Reading a nanobody's interface with acyl carrier protein, one mutant at a time

The target is acyl carrier protein from Bacteroidota, and the chain shown may be one domain of it. Such proteins carry growing acyl chains during fatty acid synthesis, attached through a conserved serine, here Ser37.

Target sequence: MSEIAEKVKAIIIDKLGVEASEVTPEASFTNDLGADSLDTVELIMEFEKEFNVSIPDDQAENIGTVGQAISYLEEHAK

The site centers on the helix that starts near Ser37. Leu38, Val41, Ile44 and Met45 give it a greasy face, extended by Ala60. Around this lie acidic residues, Asp36, Glu42, Glu48, Asp57 and Glu61, and polar ones, Thr30, Asn31 and Thr40. A binder therefore meets a nonpolar strip with a negatively charged rim.

The binder is a nanobody, a single antibody domain that makes contact mainly through three loops, CDR1, CDR2 and CDR3. Its residues are numbered sequentially along the chain.

Starting sequence: QVQLVESGGGLVQTGDSLRLSCAASGRLDSIDLMGWFRQAPGKERELVAAIYMSDGGPYYADFAKGRFTISRDNAKNMLYLRMSSLKPEDTAVYYCAAVELDPLPYSTRIRFYWGQGTQVTVSS

Structure prediction before any mutation:
Amino acid sequence: MSEIAEKVKAIIIDKLGVEASEVTPEASFTNDLGADSLDTVELIMEFEKEFNVSIPDDQAENIGTVGQAISYLEEHAK
Amino acid sequence: QVQLVESGGGLVQTGDSLRLSCAASGRLDSIDLMGWFRQAPGKERELVAAIYMSDGGPYYADFAKGRFTISRDNAKNMLYLRMSSLKPEDTAVYYCAAVELDPLPYSTRIRFYWGQGTQVTVSS
Repeated sequence: MSEIAEKVKAIIIDKLGVEASEVTPEASFTNDLGADSLDTVELIMEFEKEFNVSIPDDQAENIGTVGQAISYLEEHAK
Repeated sequence: QVQLVESGGGLVQTGDSLRLSCAASGRLDSIDLMGWFRQAPGKERELVAAIYMSDGGPYYADFAKGRFTISRDNAKNMLYLRMSSLKPEDTAVYYCAAVELDPLPYSTRIRFYWGQGTQVTVSS
């Protein structure tokens, strides 16, 4: 598992209060991990902060699962 | 599709009060959350206050508690932020935001809408 993937999972566990075993690539933030709308905004902002990346609104809407977040960040993070 | 337009920013002095307004238009029936965020120069965007469209009470960042009040007028589709006891560290661009959750079952799609921002400058 990549360093980016490890950091993403750590952020999700911290913000959503879920167990590591629940944080699979196919897990949906809202449907599987219990994120509400405030959680989703805070997750996107935390990803931007941790990885020093900008996530435009039209890209953020395509980040509904853990795997999609990891893929975006692996492509765009420095 | 949602449009958000902020207003009410300006130059004020330490200790002043200011009320920000956000006019929302478009398809608002799937919006679950509205809120105010801010970004100071050289700093990251941060939550100020948010309010759920459901029955949840407002949420405030620690720096806003006791000084800022978020409210909404559903008949007018307006969101407000009343800011009092303003300090120079409150200087920032303030953004209105809305979060739409797709109503379809098992959808993972989440949409964010942001206004263009309104500048608040608090002089010492």

Both the structures and the binding effects discussed here are computed; none has been measured. Each mutant is compared with the reference, the best design up to that point, which at first is the starting sequence.

Q: One mutant combines tyrosine 52 to histidine in CDR2 with phenylalanine 112 to tryptophan in CDR3. How does it compare with the reference?

A: It is predicted to bind worse, so the reference stays. In the reference, Tyr52 hydrogen-bonds to the target's Asp36 and lies against Asp36 and Leu38, while Phe112 sits among Thr40, Val41, Ile44 and Ala60. The mutant's own pose is too uncertain to read new contacts. Tryptophan is also aromatic but larger, so it may fit the greasy patch poorly; the pair does not show which substitution matters.

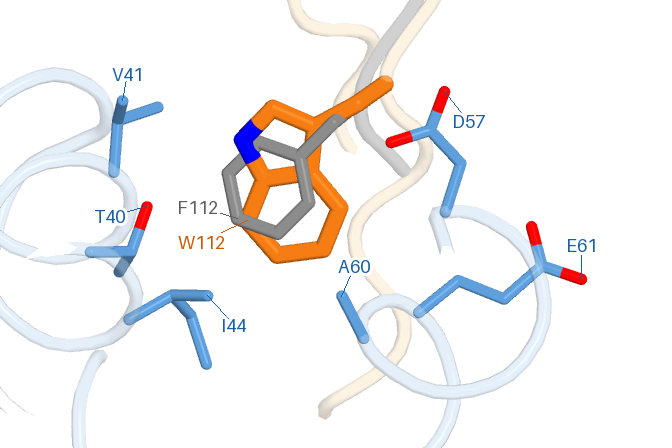
Phenylalanine 112 to tryptophan, with the old side chain gray, the new one orange, and the target's Thr40, Val41, Ile44, Asp57, Ala60 and Glu61 blue. These views use one predicted model apiece and draw its polar contacts as dashes; the text goes by what most predictions agree on, which may be fewer bonds.

Q: Now tyrosine 52 to histidine is joined by arginine 111 to threonine in CDR3. What happens to binding?

A: This mutant is predicted to bind more weakly, and neither substitution is kept. Arg111 forms a salt bridge with the target's Glu61 in the reference. Threonine has no charge to offer that acid, a likely part of the cost, though the histidine may contribute too. No reliable pose shows what replaces the old contacts.

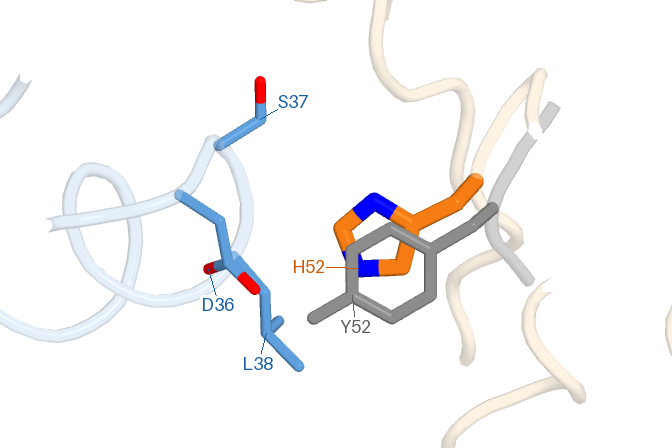
Tyrosine 52 to histidine, near the target's Asp36, Ser37 and Leu38.

Q: Consider leucine 33 to isoleucine in CDR1 together with tyrosine 59 to lysine in CDR2. Is the change favorable?

A: No, it is computed to be unfavorable, and the reference is unchanged. Leu33 rests on the target's Ser37 and Leu38, and Tyr59 also touches Leu38. Lysine gives up an aromatic ring beside a greasy leucine for a charged chain, which may explain some of the loss. Isoleucine is as nonpolar as leucine but differs in shape, and its share cannot be separated.

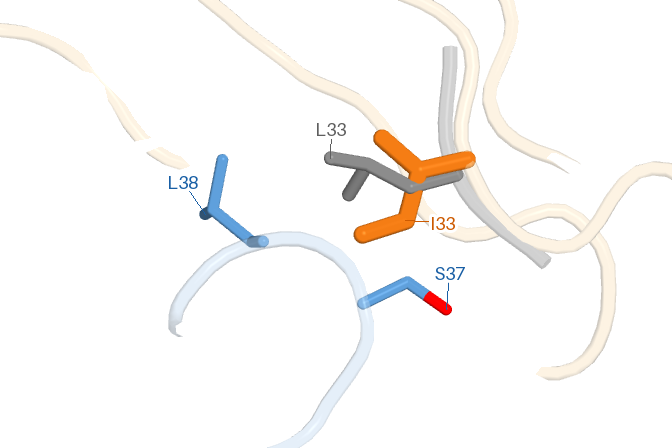
Leucine 33 to isoleucine, near the target's Ser37 and Leu38.

Q: What follows from aspartate 32 to asparagine in CDR1 and arginine 111 to threonine in CDR3?

A: Binding is predicted to be impaired, so both original residues remain. Asp32 hydrogen-bonds to the target's Ser37 and touches it, while Arg111 pairs with Glu61. Losing the positive charge opposite Glu61 is a plausible reason. The model does not place this mutant confidently, so whether asparagine keeps a bond to Ser37 is unknown.

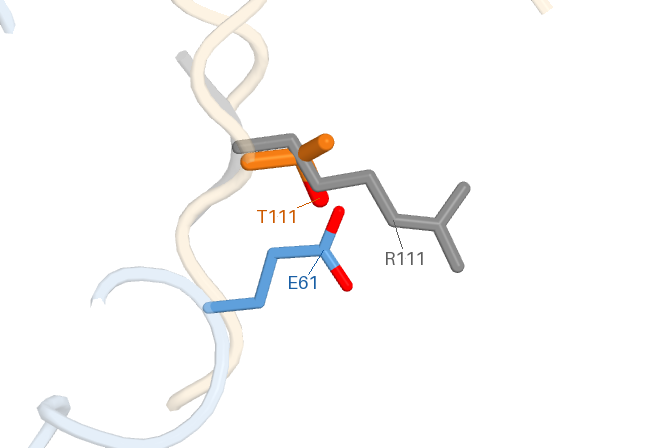
Arginine 111 to threonine, near the target's Glu61.

Q: Suppose tyrosine 52 becomes glycine in CDR2 and leucine 101 becomes methionine in CDR3. Does the mutant gain or lose?

A: It loses: it is predicted to bind worse than the reference, which carries on. Glycine has no side chain to replace Tyr52's contacts with the target's Asp36 and Leu38, and that probably hurts. Leu101 touches Ser37, and methionine is another nonpolar residue, but its separate effect is hidden by the pairing and by an unclear pose.

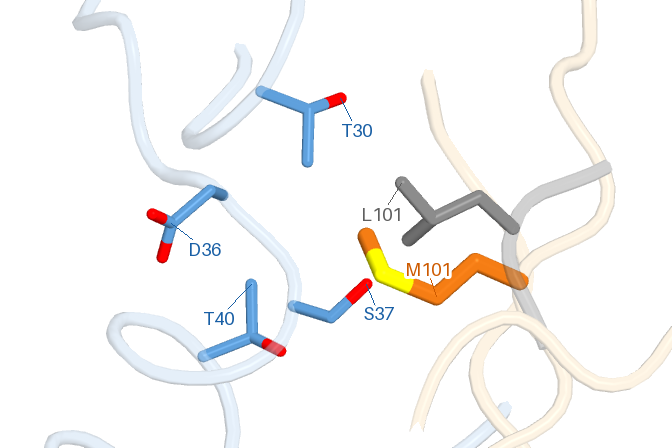
Leucine 101 to methionine, near the target's Thr30, Asp36, Ser37 and Thr40.

Q: The next mutant carries aspartate 32 to arginine in CDR1 and phenylalanine 112 to lysine in CDR3. What is its effect?

A: It is computed to be highly unfavorable, and the reference holds. Asp32's bond to the target's Ser37 and Phe112's packing on Thr40, Val41, Ile44 and Ala60 are both put at risk. A charged lysine is a poor match for that largely nonpolar patch, which may account for much of the damage. The pose is not trustworthy enough to say where either new side chain goes.

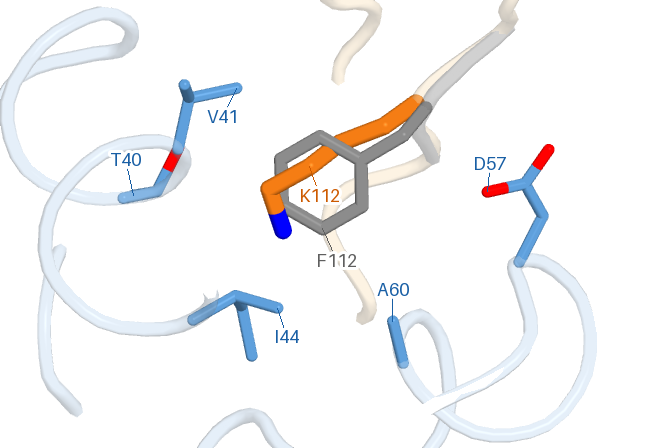
Phenylalanine 112 to lysine, laid onto the earlier design's pose, near the target's Thr40, Val41, Ile44, Asp57 and Ala60.

Q: How does tyrosine 52 to asparagine in CDR2 fare when paired with phenylalanine 112 to tryptophan in CDR3?

A: The pair is predicted to impair binding, leaving the reference as it was. Asparagine is polar and might still hydrogen-bond, but it lacks the ring that Tyr52 lays against the target's Leu38, a likely weakness. Tryptophan replaces Phe112 in the patch around Val41 and Ile44. With no dependable pose, the two effects stay entangled.

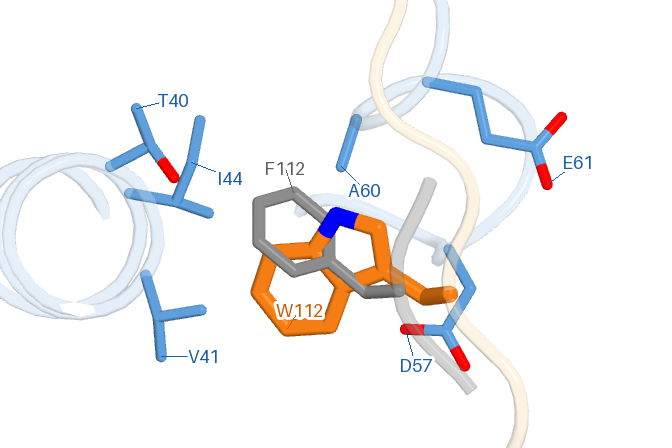
Phenylalanine 112 to tryptophan, near the target's Thr40, Val41, Ile44, Asp57, Ala60 and Glu61.

Q: Two CDR2 substitutions come together: tyrosine 52 to histidine and aspartate 55 to serine. Which way does binding go?

A: It is predicted to go down, and the reference is retained. Asp55 has no steady contact with the target, whereas Tyr52 bonds to Asp36 and packs on Leu38. The loss of tyrosine is thus the more natural suspect, but this is an inference, since the mutant's contacts cannot be read and neither change is tested alone.

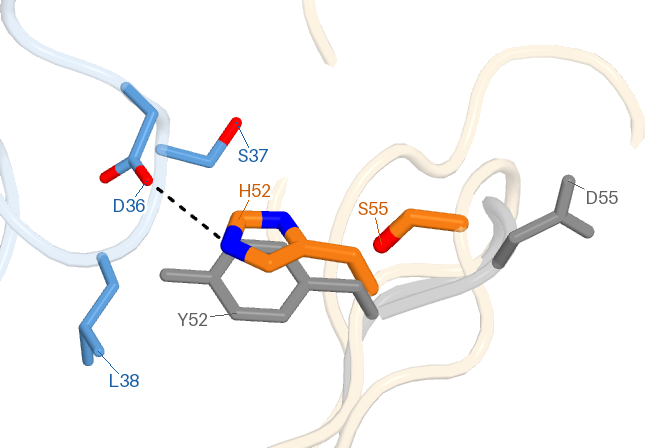
Tyrosine 52 to histidine and aspartate 55 to serine, near the target's Asp36, Ser37 and Leu38.

Q: What do serine 30 to aspartate in CDR1 and aspartate 102 to glutamate in CDR3 do?

A: Together they are predicted to improve binding, and both are carried forward in a new reference. Neither position steadily touches the target before or after. Elsewhere, the binder's Thr108 gains a hydrogen bond to the target's Asn31 but leaves Gly64, while Arg45's salt bridge with Glu48 and Ser107's backbone bond to Asn31 disappear. These contacts do not explain the gain.

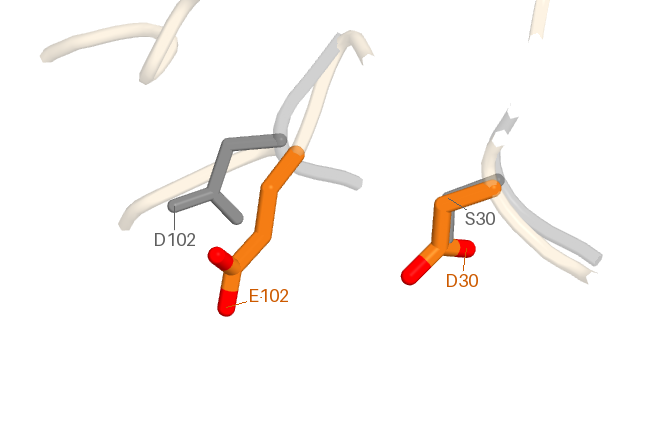
Serine 30 to aspartate and aspartate 102 to glutamate, with no target residue close enough to be drawn.

Q: On this reference, tyrosine 52 to serine and tyrosine 59 to valine are made in CDR2. What is the result?

A: The mutant is predicted to bind far more weakly, so the reference keeps both tyrosines. Tyr52 bonds to the target's Asp36, and both rings touch Leu38. Serine and valine are smaller and have no ring, so the shared loss of aromatic surface beside Leu38 is a reasonable explanation. The new pose is uncertain, and the two losses are not separated.

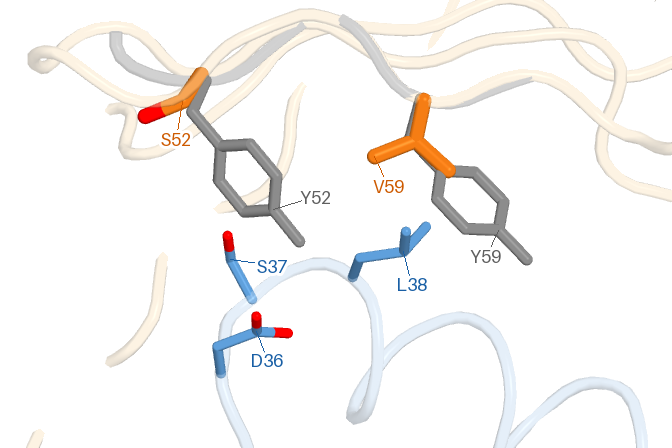
Tyrosine 52 to serine and tyrosine 59 to valine, laid onto the earlier design's pose, near the target's Asp36, Ser37 and Leu38.

Q: Next come glycine 57 to alanine in CDR2 and threonine 108 to serine in CDR3. How do they change the prediction?

A: Binding is predicted to be far better, and both substitutions join the reference. Residue 57 has no steady contact either way. At 108, threonine's bond to the target's Asn31 gives way to serine's bond to, and packing on, Thr30. Also gained are hydrogen bonds from Tyr59 to Glu42 and from Ser107's side chain to the backbone of Gly64, plus packing of Leu101 on Thr30. Asp32's contacts with Ser37 and Leu47's with Leu38 are lost. The smaller serine may settle better against Thr30, but alanine's share is unknown.

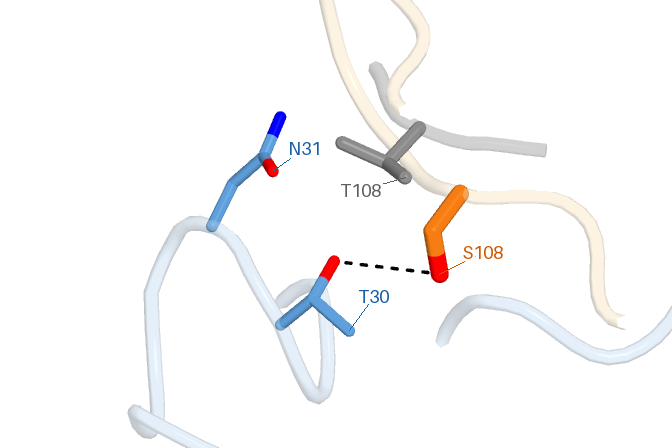
Threonine 108 to serine, near the target's Thr30 and Asn31.

Q: In CDR3, serine 107 to asparagine is combined with serine 108 to threonine. Does the reference give way?

A: No, the mutant is predicted to bind worse. Asn107 only grazes the target's Asn31 and loses Ser107's bond to the backbone of Gly64. Thr108 bonds to Asn31 rather than Thr30. Tyr59's bond to Glu42 and Leu101's contact with Thr30 also go, despite new packing by Leu47, Val99 and Phe112. The bulkier side chains may disturb this close polar contact, though either could be responsible.

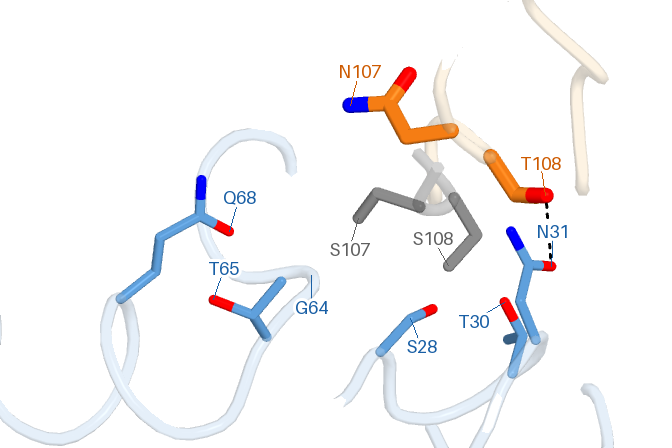
Serine 108 to threonine and serine 107 to asparagine, near the target's Ser28, Thr30, Asn31, Gly64, Thr65 and Gln68.

Q: What if tyrosine 52 becomes asparagine in CDR2 while serine 107 becomes aspartate in CDR3?

A: The combination is computed to be strongly unfavorable and is dropped. Asn52 keeps no steady contact, so the bond to the target's Asp36 and the packing on Leu38 vanish, a likely source of harm. Asp107 packs on Gly64 and bonds to Asn31 through its own backbone, but Ser107's side-chain bond to Gly64 is gone. Ile110 also leaves Val41.

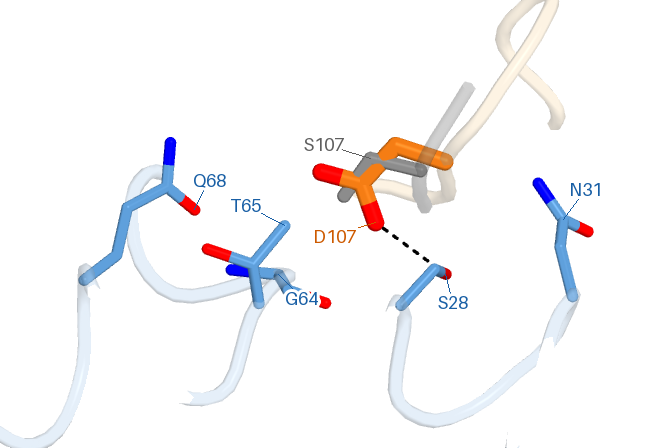
Serine 107 to aspartate, near the target's Ser28, Asn31, Gly64, Thr65 and Gln68.

Q: Two CDR3 side chains shrink: serine 108 to glycine and isoleucine 110 to serine. What does this do?

A: Binding is predicted to be much worse, and the reference stands. Ser108 bonds to the target's Thr30, and Ile110 packs on Thr40, Val41, Ile44 and Ala60. A small polar serine can hardly replace isoleucine's greasy surface, which probably matters, but the glycine also removes a bonding side chain. The mutant's pose is not confident enough to divide the blame.

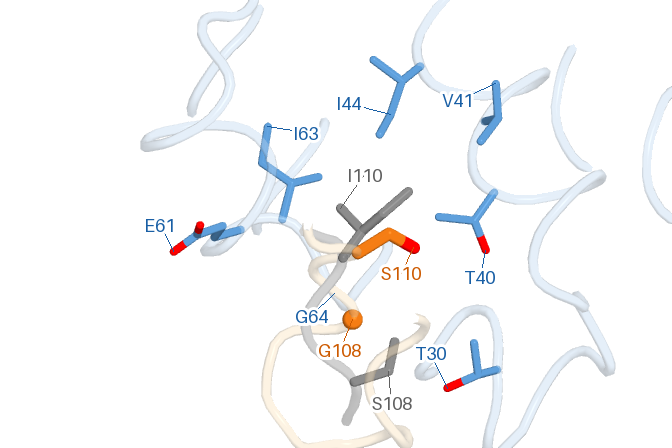
Isoleucine 110 to serine and serine 108 to glycine, laid onto the earlier design's pose, near the target's Thr30, Thr40, Val41, Ile44, Glu61, Ile63 and Gly64.

Q: Arginine 109 to lysine and isoleucine 110 to leucine are both conservative on paper. How does this CDR3 mutant do?

A: It is predicted to bind more weakly, so neither is adopted. Arg109 packs on the target's Glu61; Lys109 keeps the charge but makes only slight contact with Glu61 and Asn62. Leu110 still touches Thr40 and Val41 but loses Ile44 and Ala60. The bonds from Ser107 to Gly64 and from Ser108 to Thr30 disappear, as does Arg111's packing on Glu61. Since charge and greasiness are largely preserved, side-chain shape may be what counts.

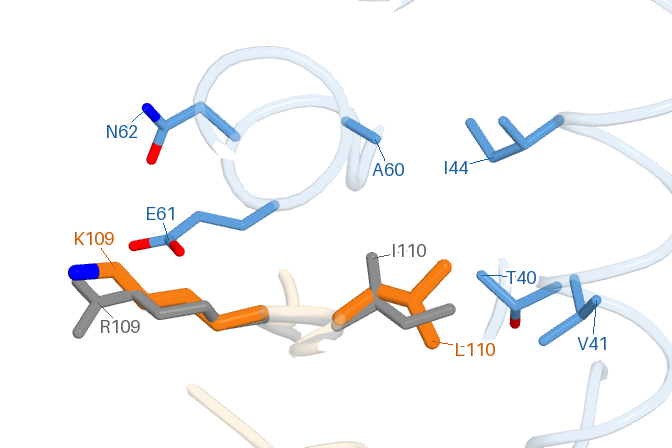
Isoleucine 110 to leucine and arginine 109 to lysine, near the target's Thr40, Val41, Ile44, Ala60, Glu61 and Asn62.

Q: Finally, leucine 101 to methionine and phenylalanine 112 to leucine are made in CDR3. Are these nonpolar swaps tolerated?

A: They are not: the mutant is predicted to bind far worse, and the reference survives. Met101 keeps the target's Thr30 and Ser37 but loses Asp36. Leu112 keeps Val41 and Ile44, exchanging Asp57 for Ala60. Glu44 gains a salt bridge with Lys49, and Leu47 and Val99 gain packing, yet Tyr52 leaves Leu38, Tyr59 loses its bond to Glu42 and Ile110 leaves Val41. Leucine's lack of a ring at 112 may contribute, but the pair leaves this open.

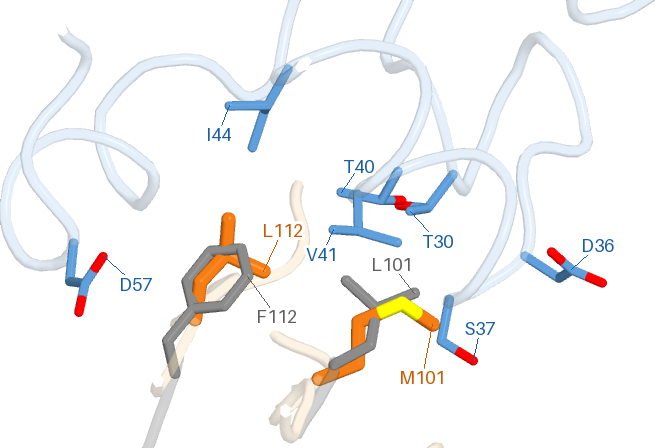
Phenylalanine 112 to leucine and leucine 101 to methionine, near the target's Thr30, Asp36, Ser37, Thr40, Val41, Ile44 and Asp57.

The best design overall is therefore the reference carrying aspartate 30, alanine 57, glutamate 102 and serine 108. It is predicted to bind far better than the starting sequence, with moderate confidence in its interface.

Best sequence: QVQLVESGGGLVQTGDSLRLSCAASGRLDDIDLMGWFRQAPGKERELVAAIYMSDGAPYYADFAKGRFTISRDNAKNMLYLRMSSLKPEDTAVYYCAAVELEPLPYSSRIRFYWGQGTQVTVSS

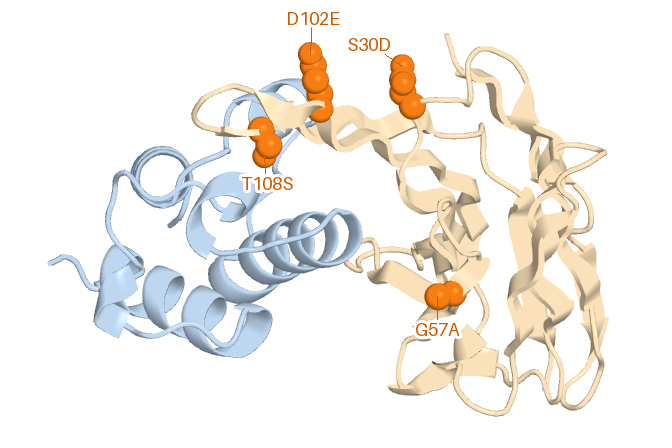
The whole final complex, with the target pale blue, the binder pale orange, and the side chains that differ from the start shown as orange spheres.

What does this target want from a binder? The predictions favor a greasy center with polar and positively charged edges. Phe112 and Ile110 cover the strip around Val41 and Ile44. At 112, larger, smaller and charged replacements all appear in weaker mutants, so phenylalanine's size and ring seem to suit it; at 110, isoleucine is favored over leucine or serine. Leu33 and Leu101 add nonpolar contact near Ser37, and their close relatives isoleucine and methionine bring no gain.

In CDR2, tyrosine is favored at 52, where it can both bond to Asp36 and cover Leu38, and at 59, which also reaches Glu42. Arginine at 109 and 111 suits acidic Glu61. Small serines at 107 and 108 suit the polar edge near Gly64 and Thr30.

What the predictions advise against is charge in the greasy center, loss of the CDR2 rings, and loss of positive charge beside Glu61. The binder's Glu44, close to the target's Glu48 with like charge, is a possible weak spot that no mutant tests. Every mutant here changes two residues at once, so each lesson about a single position remains provisional.